# Minibinder design review: YxaF

The target was the bacterial putative HTH-type transcriptional regulator YxaF.

Target sequence: MSDRHDVVPILAGVFRDHGFDGSSLAVISRCTGLGKGSLYHYFPRGKQEMAEAVLDDVELWFHHNVFEPLRHGDDAASTTHDMFEQTARYFRSNRLVCLFGAFTLGLERATFSSRVATHFTQWIEALTPVLQRLGHGDSAAELAEEIVAGIQGALVLARAFDDATRFDRVLARLEASAARVSAGVHA

Starting binder sequence: MKKYNLRPLDDKENRKFARILRKYAKADDEEGFYKELKKALPGMDFRKAFSKFFKKMKKRLKR

Backbone model:
């Protein structure tokens, strides 16, 4: 069955490699193997609709695998660990690129700014109560923002140095900072 | 307290989930969405976790 679902993962790769601005219809046509008429059949509003479809898939992934587990996890320590594990798995499988982060950097950043802000706000807000339960109290929201920002920084550094192990090490340090209140009690 | 019976999905399951969501959101058929998810991804209860998400997706796909 030929359908739009099969195209969206290919589009995600194109946008990760070229950004929104750099993904001309010619580039998209070459990477997908679809002519312009077929692309407009699946995506009548063109490249913006293609990018929105890609972000919809990413948003679904994070909703199911990150945000809902944070909101409803029973044990705060394992919930936090699982978030880091799923985040690492996602980005390693996606070329160490966060499309929400990348779309804030292009000429079309205003087009996507609300969706990008909503994505990161949801992450911070879902993580904050988990960190409160871990014992961070009034510092939990600030730490949640530091963690979410740190993940973005880890991706930037890993790509800048072409070194995925740097991504892993930064995430491990971020996870350690989430756990530190418990570790400090042990000392 | 387990309010939602959700588990992590592998890459195949995530692609299937995305396909089902787009199909039923475009068709404006939320009950069909849950019915199909129950068959495709058994042992999880998606209704409470995804009701708001489905409505958002439906609205986007109308325009």

All structures and outcomes here were computed rather than measured, with the effect of each substitution inferred from a prediction of the interface.

## Helix 1 and the binder's N-terminus

The first candidate carried R22S, and predicted affinity fell sharply relative to the parent, the best design so far and at this point the starting binder. Arg22, in the binder's helix 1, had packed against and hydrogen-bonded to the target's His5 while forming a salt bridge with Asp57. Serine offers neither that reach nor that charge, a plausible cause, although the candidate could not be placed reliably enough to read its contacts.

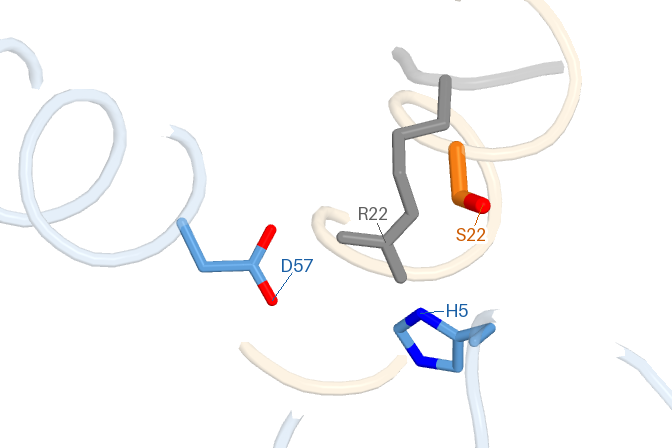
R22S overlaid on the parent's pose, with the old side chain in gray, the new one in orange and the target's His5 and Asp57 in blue. In every panel, a dashed line is a polar contact in that particular model; the text goes by what most predictions agree on, which may be fewer bonds.

M1P also lowered predicted affinity, though less severely. The binder's Met1 had no consistent contact with the target, and the proline candidate's pose was uncertain, so the contacts left this loss unexplained.

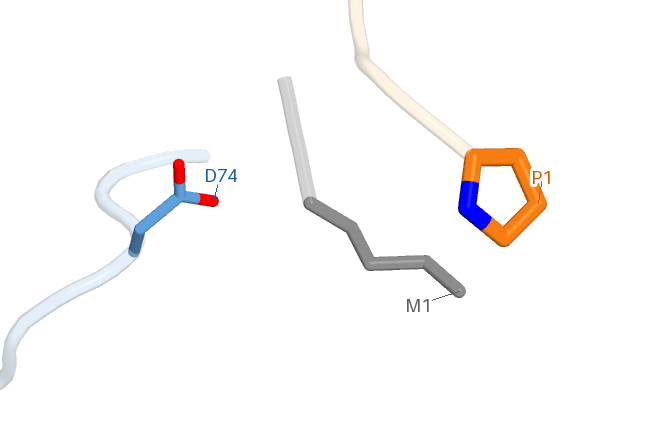
M1P overlaid on the parent's pose, with the target's Asp74.

With N14H, predicted affinity rose substantially. Asn14 in helix 1 had rested on the target's Trp61 and hydrogen-bonded to Asn65. Histidine instead hydrogen-bonded to Asp57, including its backbone, and packed against Asp57, Leu60 and Trp61. An imidazole ring can donate a hydrogen bond while covering a nonpolar surface, which probably suited this mixed site.

Nearby, the binder's Arg15 took over the Asp57 salt bridge from Arg22, which gained packing against the target's Arg4. The binder's Asp11 lost its salt bridge to Arg89. This candidate became the parent.

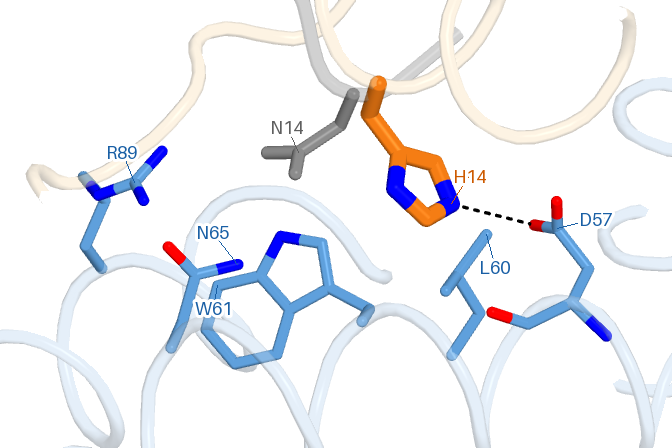
N14H with the target's Asp57, Leu60, Trp61, Asn65 and Arg89.

## Around the target's Leu60, His64 and His72

A49T/F50Y, in the binder's helix 3, raised predicted affinity again. Thr49 behaved as alanine had, packing on the target's Glu68 and hydrogen-bonding through its backbone to His63. Tyr50 kept phenylalanine's packing on Leu60 and His63 but met His64 with a hydrogen bond, while the binder's Phe17 lost its packing on His64. The added hydroxyl was an appealing explanation, but neither substitution was tested alone. Both were carried forward.

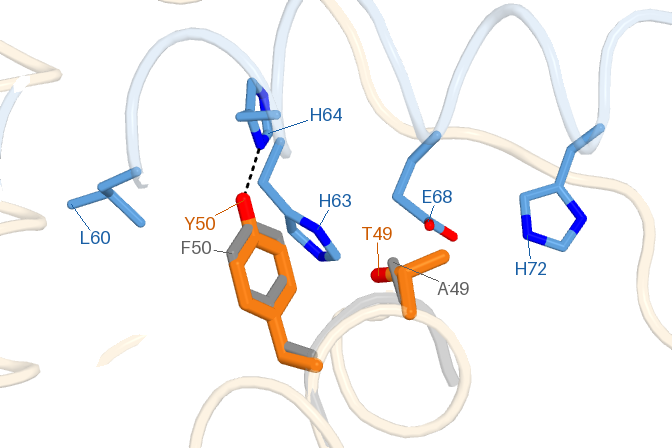
A49T/F50Y with the target's Leu60, His63, His64, Glu68 and His72.

L6Q brought a steep fall in predicted affinity. Leu6, in the binder's N-terminal loop, had packed on the target's His64, whereas glutamine only grazed it. Hydrogen bonds gained elsewhere, from the binder's His14 to the Asp57 backbone and from Arg15 to His5, did not compensate. The histidine ring apparently favored a nonpolar partner here.

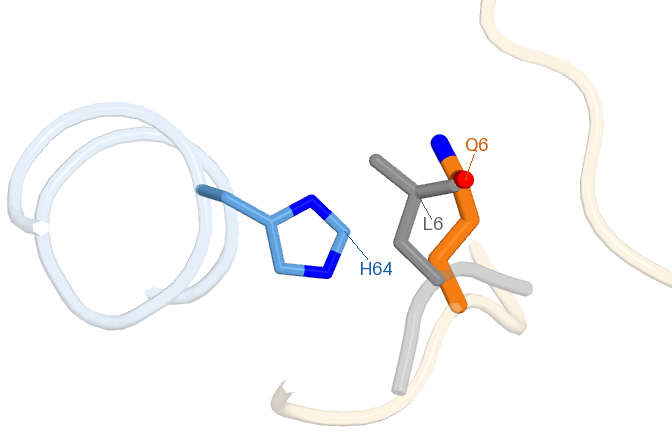
L6Q with the target's His64.

Predicted affinity also dropped heavily with F53A. The ring of Phe53 in helix 3 had lain across the target's Glu59, Leu60 and His63, and alanine made no lasting contact. A methyl group presumably left too much of that surface uncovered, even though the binder's His14 again picked up its bond to the Asp57 backbone.

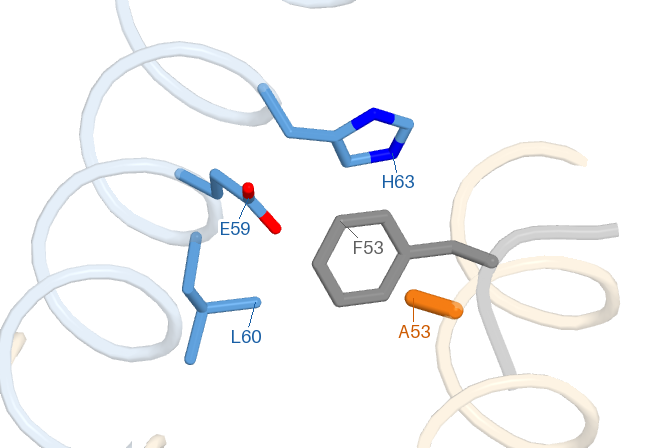
F53A with the target's Glu59, Leu60 and His63.

Y4N left predicted affinity about level, and the parent was retained. The binder's Tyr4 had packed on the target's Glu68, Pro69 and His72, of which asparagine reached only His72. The binder's Leu9 also lost its backbone hydrogen bond to Arg89, while His14 gained the one to the Asp57 backbone. The broad footprint of Tyr4 thus seemed to contribute little.

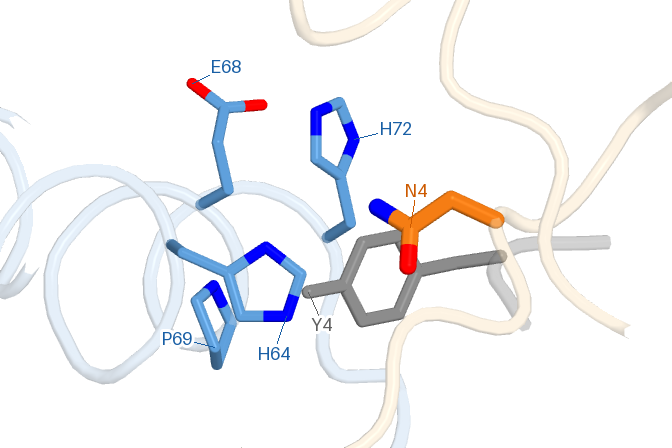
Y4N with the target's His64, Glu68, Pro69 and His72.

The next candidate, F17L, showed a rise in predicted affinity and became the parent. Both side chains packed from helix 1 onto the target's Leu60, so the contacts alone did not explain the gain. The smaller leucine may have fitted more comfortably now that this position no longer packed on His64.

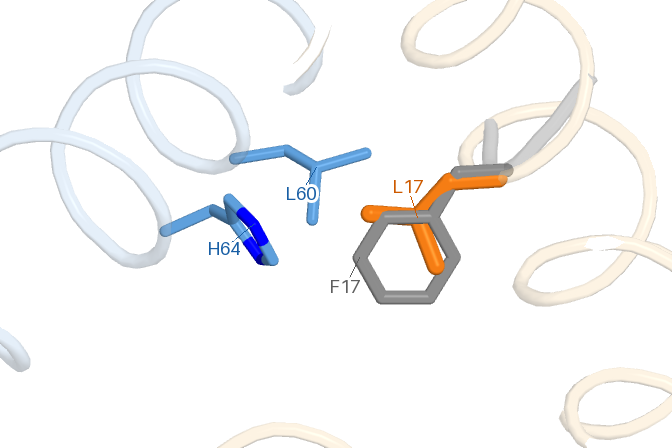
F17L with the target's Leu60 and His64.

After L9N, predicted affinity fell a long way. The binder's Leu9 had packed on the target's His64, with its backbone hydrogen-bonded to Asn65 and Arg89. The candidate adopted a different pose, in which Asn9 merely brushed the target's Arg16, Asp57, Tyr90 and Asn94. Asparagine can make the same backbone bonds, so the leucine side chain had probably been holding the loop where they could form.

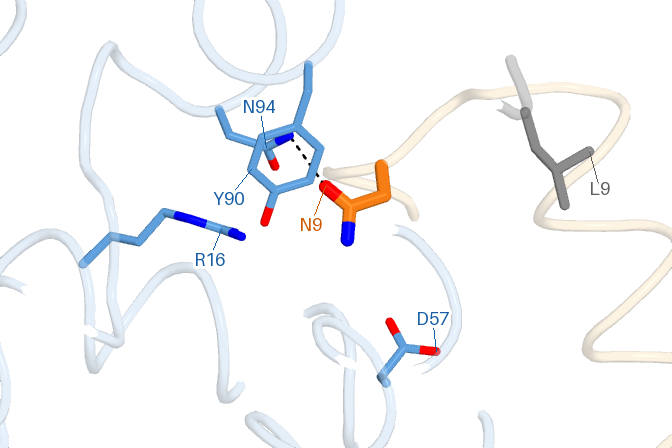
L9N, with the parent overlaid on the new pose and the target's Arg16, Asp57, Tyr90 and Asn94 drawn.

## The target's acidic patch and the binder's C-terminus

H14Y/R60N caused a large fall in predicted affinity. The binder's Tyr14 preserved histidine's packing on the target's Asp57, Leu60 and Trp61 and its hydrogen bonding to Asp57, also reaching that residue's backbone. In helix 3, Arg60 had formed salt bridges with the target's Asp56 and Glu59, despite lying near the positive Arg115, and asparagine scarcely reached any of them. The lost charge pairing looked the likelier cause, but the paired substitutions could not be separated.

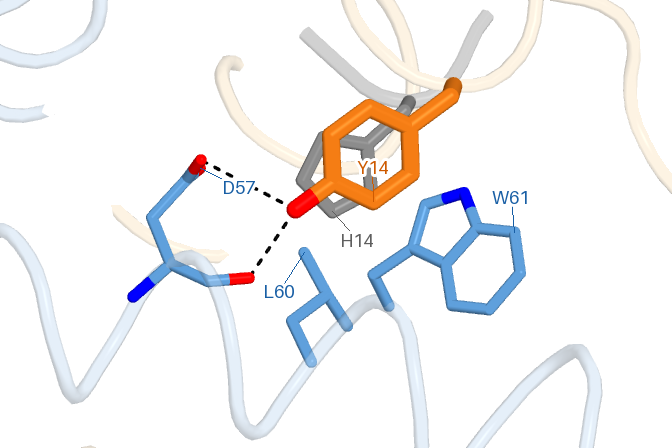
H14Y from the H14Y/R60N candidate, with the target's Asp57, Leu60 and Trp61.

R63M made no appreciable difference to predicted affinity and was not kept. The binder's terminal Arg63 had sat near the target's Arg45, a potentially repulsive pairing. Methionine removed the charge but found no stable contact, suggesting that any repulsion had been minor.

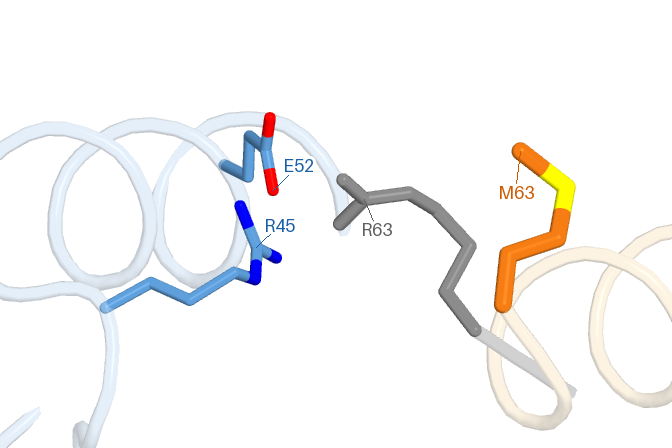
R63M with the target's Arg45 and Glu52.

## The N-terminal loop, helix 1 and the tail

Predicted affinity fell markedly with L6A/R7E. The binder's Ala6 made only glancing contact with the target's His64, where leucine had packed. Glu7 retained arginine's backbone hydrogen bond to His64, and the binder's Arg15 gained a hydrogen bond to His5. The lost packing echoed L6Q, although the charge reversal at position 7 could also have contributed, given the acidic residues on this face of the target.

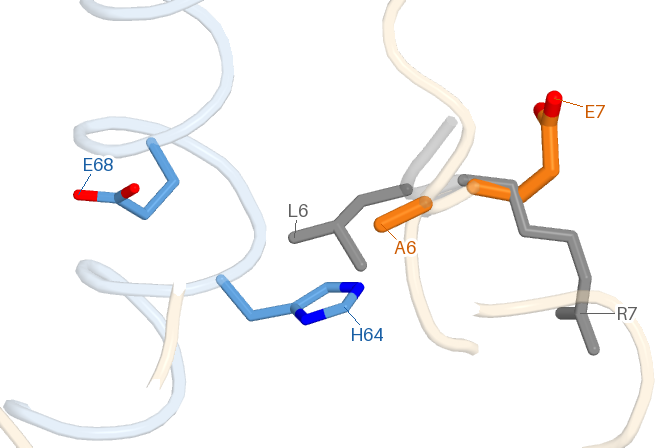
L6A/R7E with the target's His64 and Glu68.

H14L reduced predicted affinity. The binder's Leu14 still packed on the target's Leu60 and Trp61, but histidine's hydrogen bond and packing with Asp57 were gone, and the binder's Leu21 lost its contact with Leu60. Neither leucine nor the original asparagine engaged Asp57, and both fared worse than histidine. This supported the inference that the site favored nonpolar packing combined with a donor able to reach that aspartate.

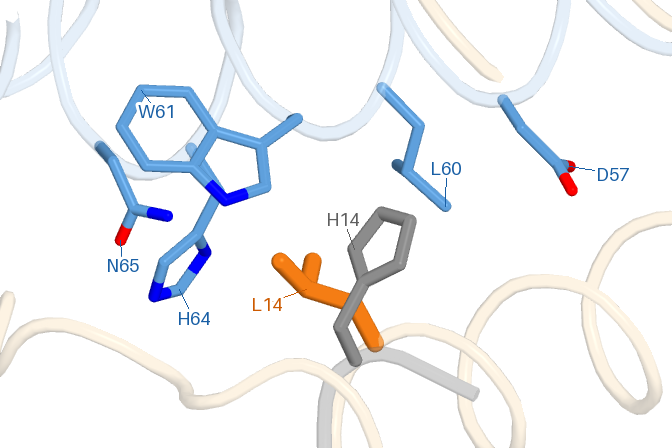
H14L with the target's Asp57, Leu60, Trp61, His64 and Asn65.

With R63E, predicted affinity stayed essentially where it was, and the parent stood. Glutamate might in principle have paired with the target's Arg45, but it formed no persistent contact. Positive, neutral and negative side chains had now performed alike at the binder's last position, as might be expected of a mobile tail.

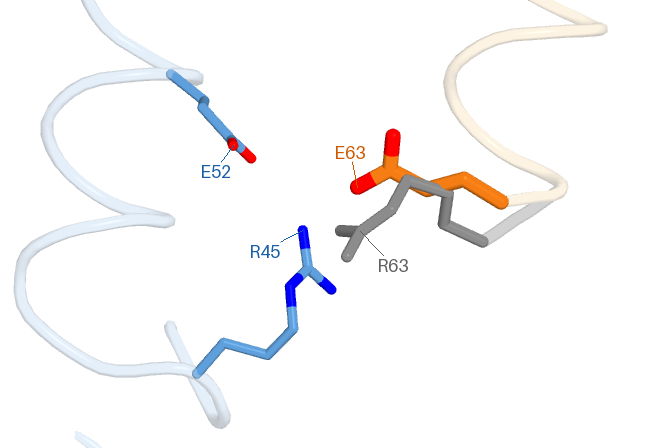
R63E with the target's Arg45 and Glu52.

A18L/R19E, in helix 1, sent predicted affinity down sharply. Leu18 packed on the target's Asp57 and Leu60, which alanine had only skimmed. Glu19 still lay against the target's His5 but gave up arginine's salt bridges to Asp3 and Asp6. Elsewhere in the binder, Leu9 lost its backbone hydrogen bonds to Asn65 and Arg89, and Arg60 gained packing on Arg115. A carboxylate beside those aspartates was probably unfavorable, but the bulkier Leu18 might also have shifted the binder, and neither substitution was isolated.

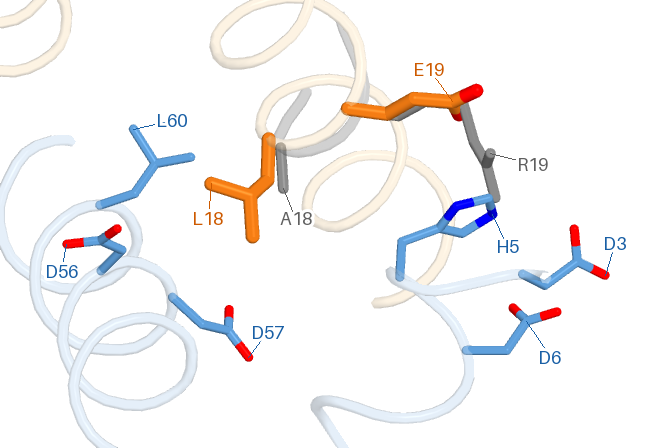
A18L/R19E with the target's Asp3, His5, Asp6, Asp56, Asp57 and Leu60.

Y4F had little effect on predicted affinity and was not carried forward. The binder's Phe4 packed on the target's Glu68, Pro69 and His72 just as tyrosine had. Together with Y4N, this suggested that neither the hydroxyl nor the ring was essential.

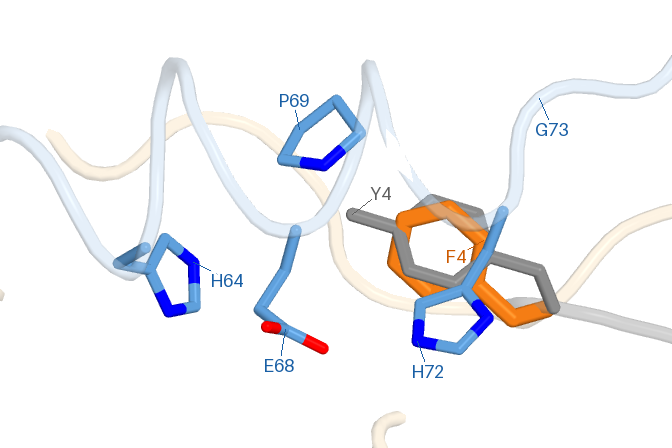
Y4F with the target's His64, Glu68, Pro69, His72 and Gly73.

## The interface as a whole

The best design combined N14H, F17L, A49T and F50Y. Its predicted affinity was far above that of the starting binder, and its interface was modelled with confidence.

Final binder sequence: MKKYNLRPLDDKEHRKLARILRKYAKADDEEGFYKELKKALPGMDFRKTYSKFFKKMKKRLKR

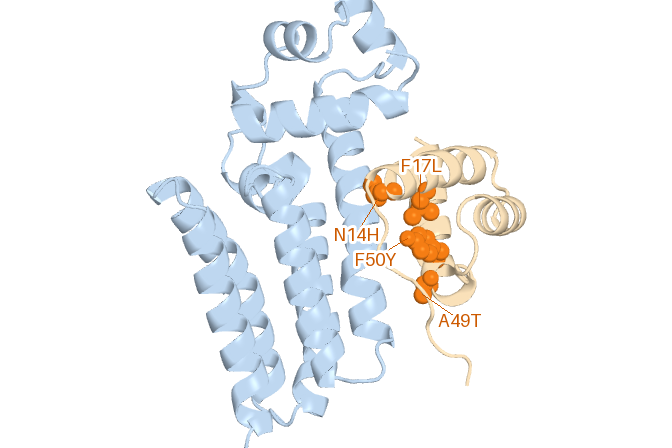
The final complex, with the target in pale blue, the binder in pale orange and the side chains that differ from the start as orange spheres.

The predictions favored a binder that covered the target's Leu60, Trp61, His63 and His64 with nonpolar and aromatic side chains. On the binder, that meant leucines at positions 6 and 9 against His64, a large ring at 53, and leucine rather than phenylalanine at 17. Position 14 did best with histidine, which packed while hydrogen-bonding to Asp57. Thr49 and Tyr50 were favored as a pair.

Around that core, the predictions favored keeping the binder's Arg22 beside the target's His5. Arg19 facing Asp3 and Asp6, and Arg60 facing Asp56 and Glu59, also appeared worth preserving, though that evidence came from paired substitutions. Binder positions 4 and 63 tolerated every replacement tried. The changes to avoid were polar replacements for the loop leucines, small side chains at 22 or 53, proline at 1 and, more tentatively, the loss of positive charge opposite the target's acidic residues.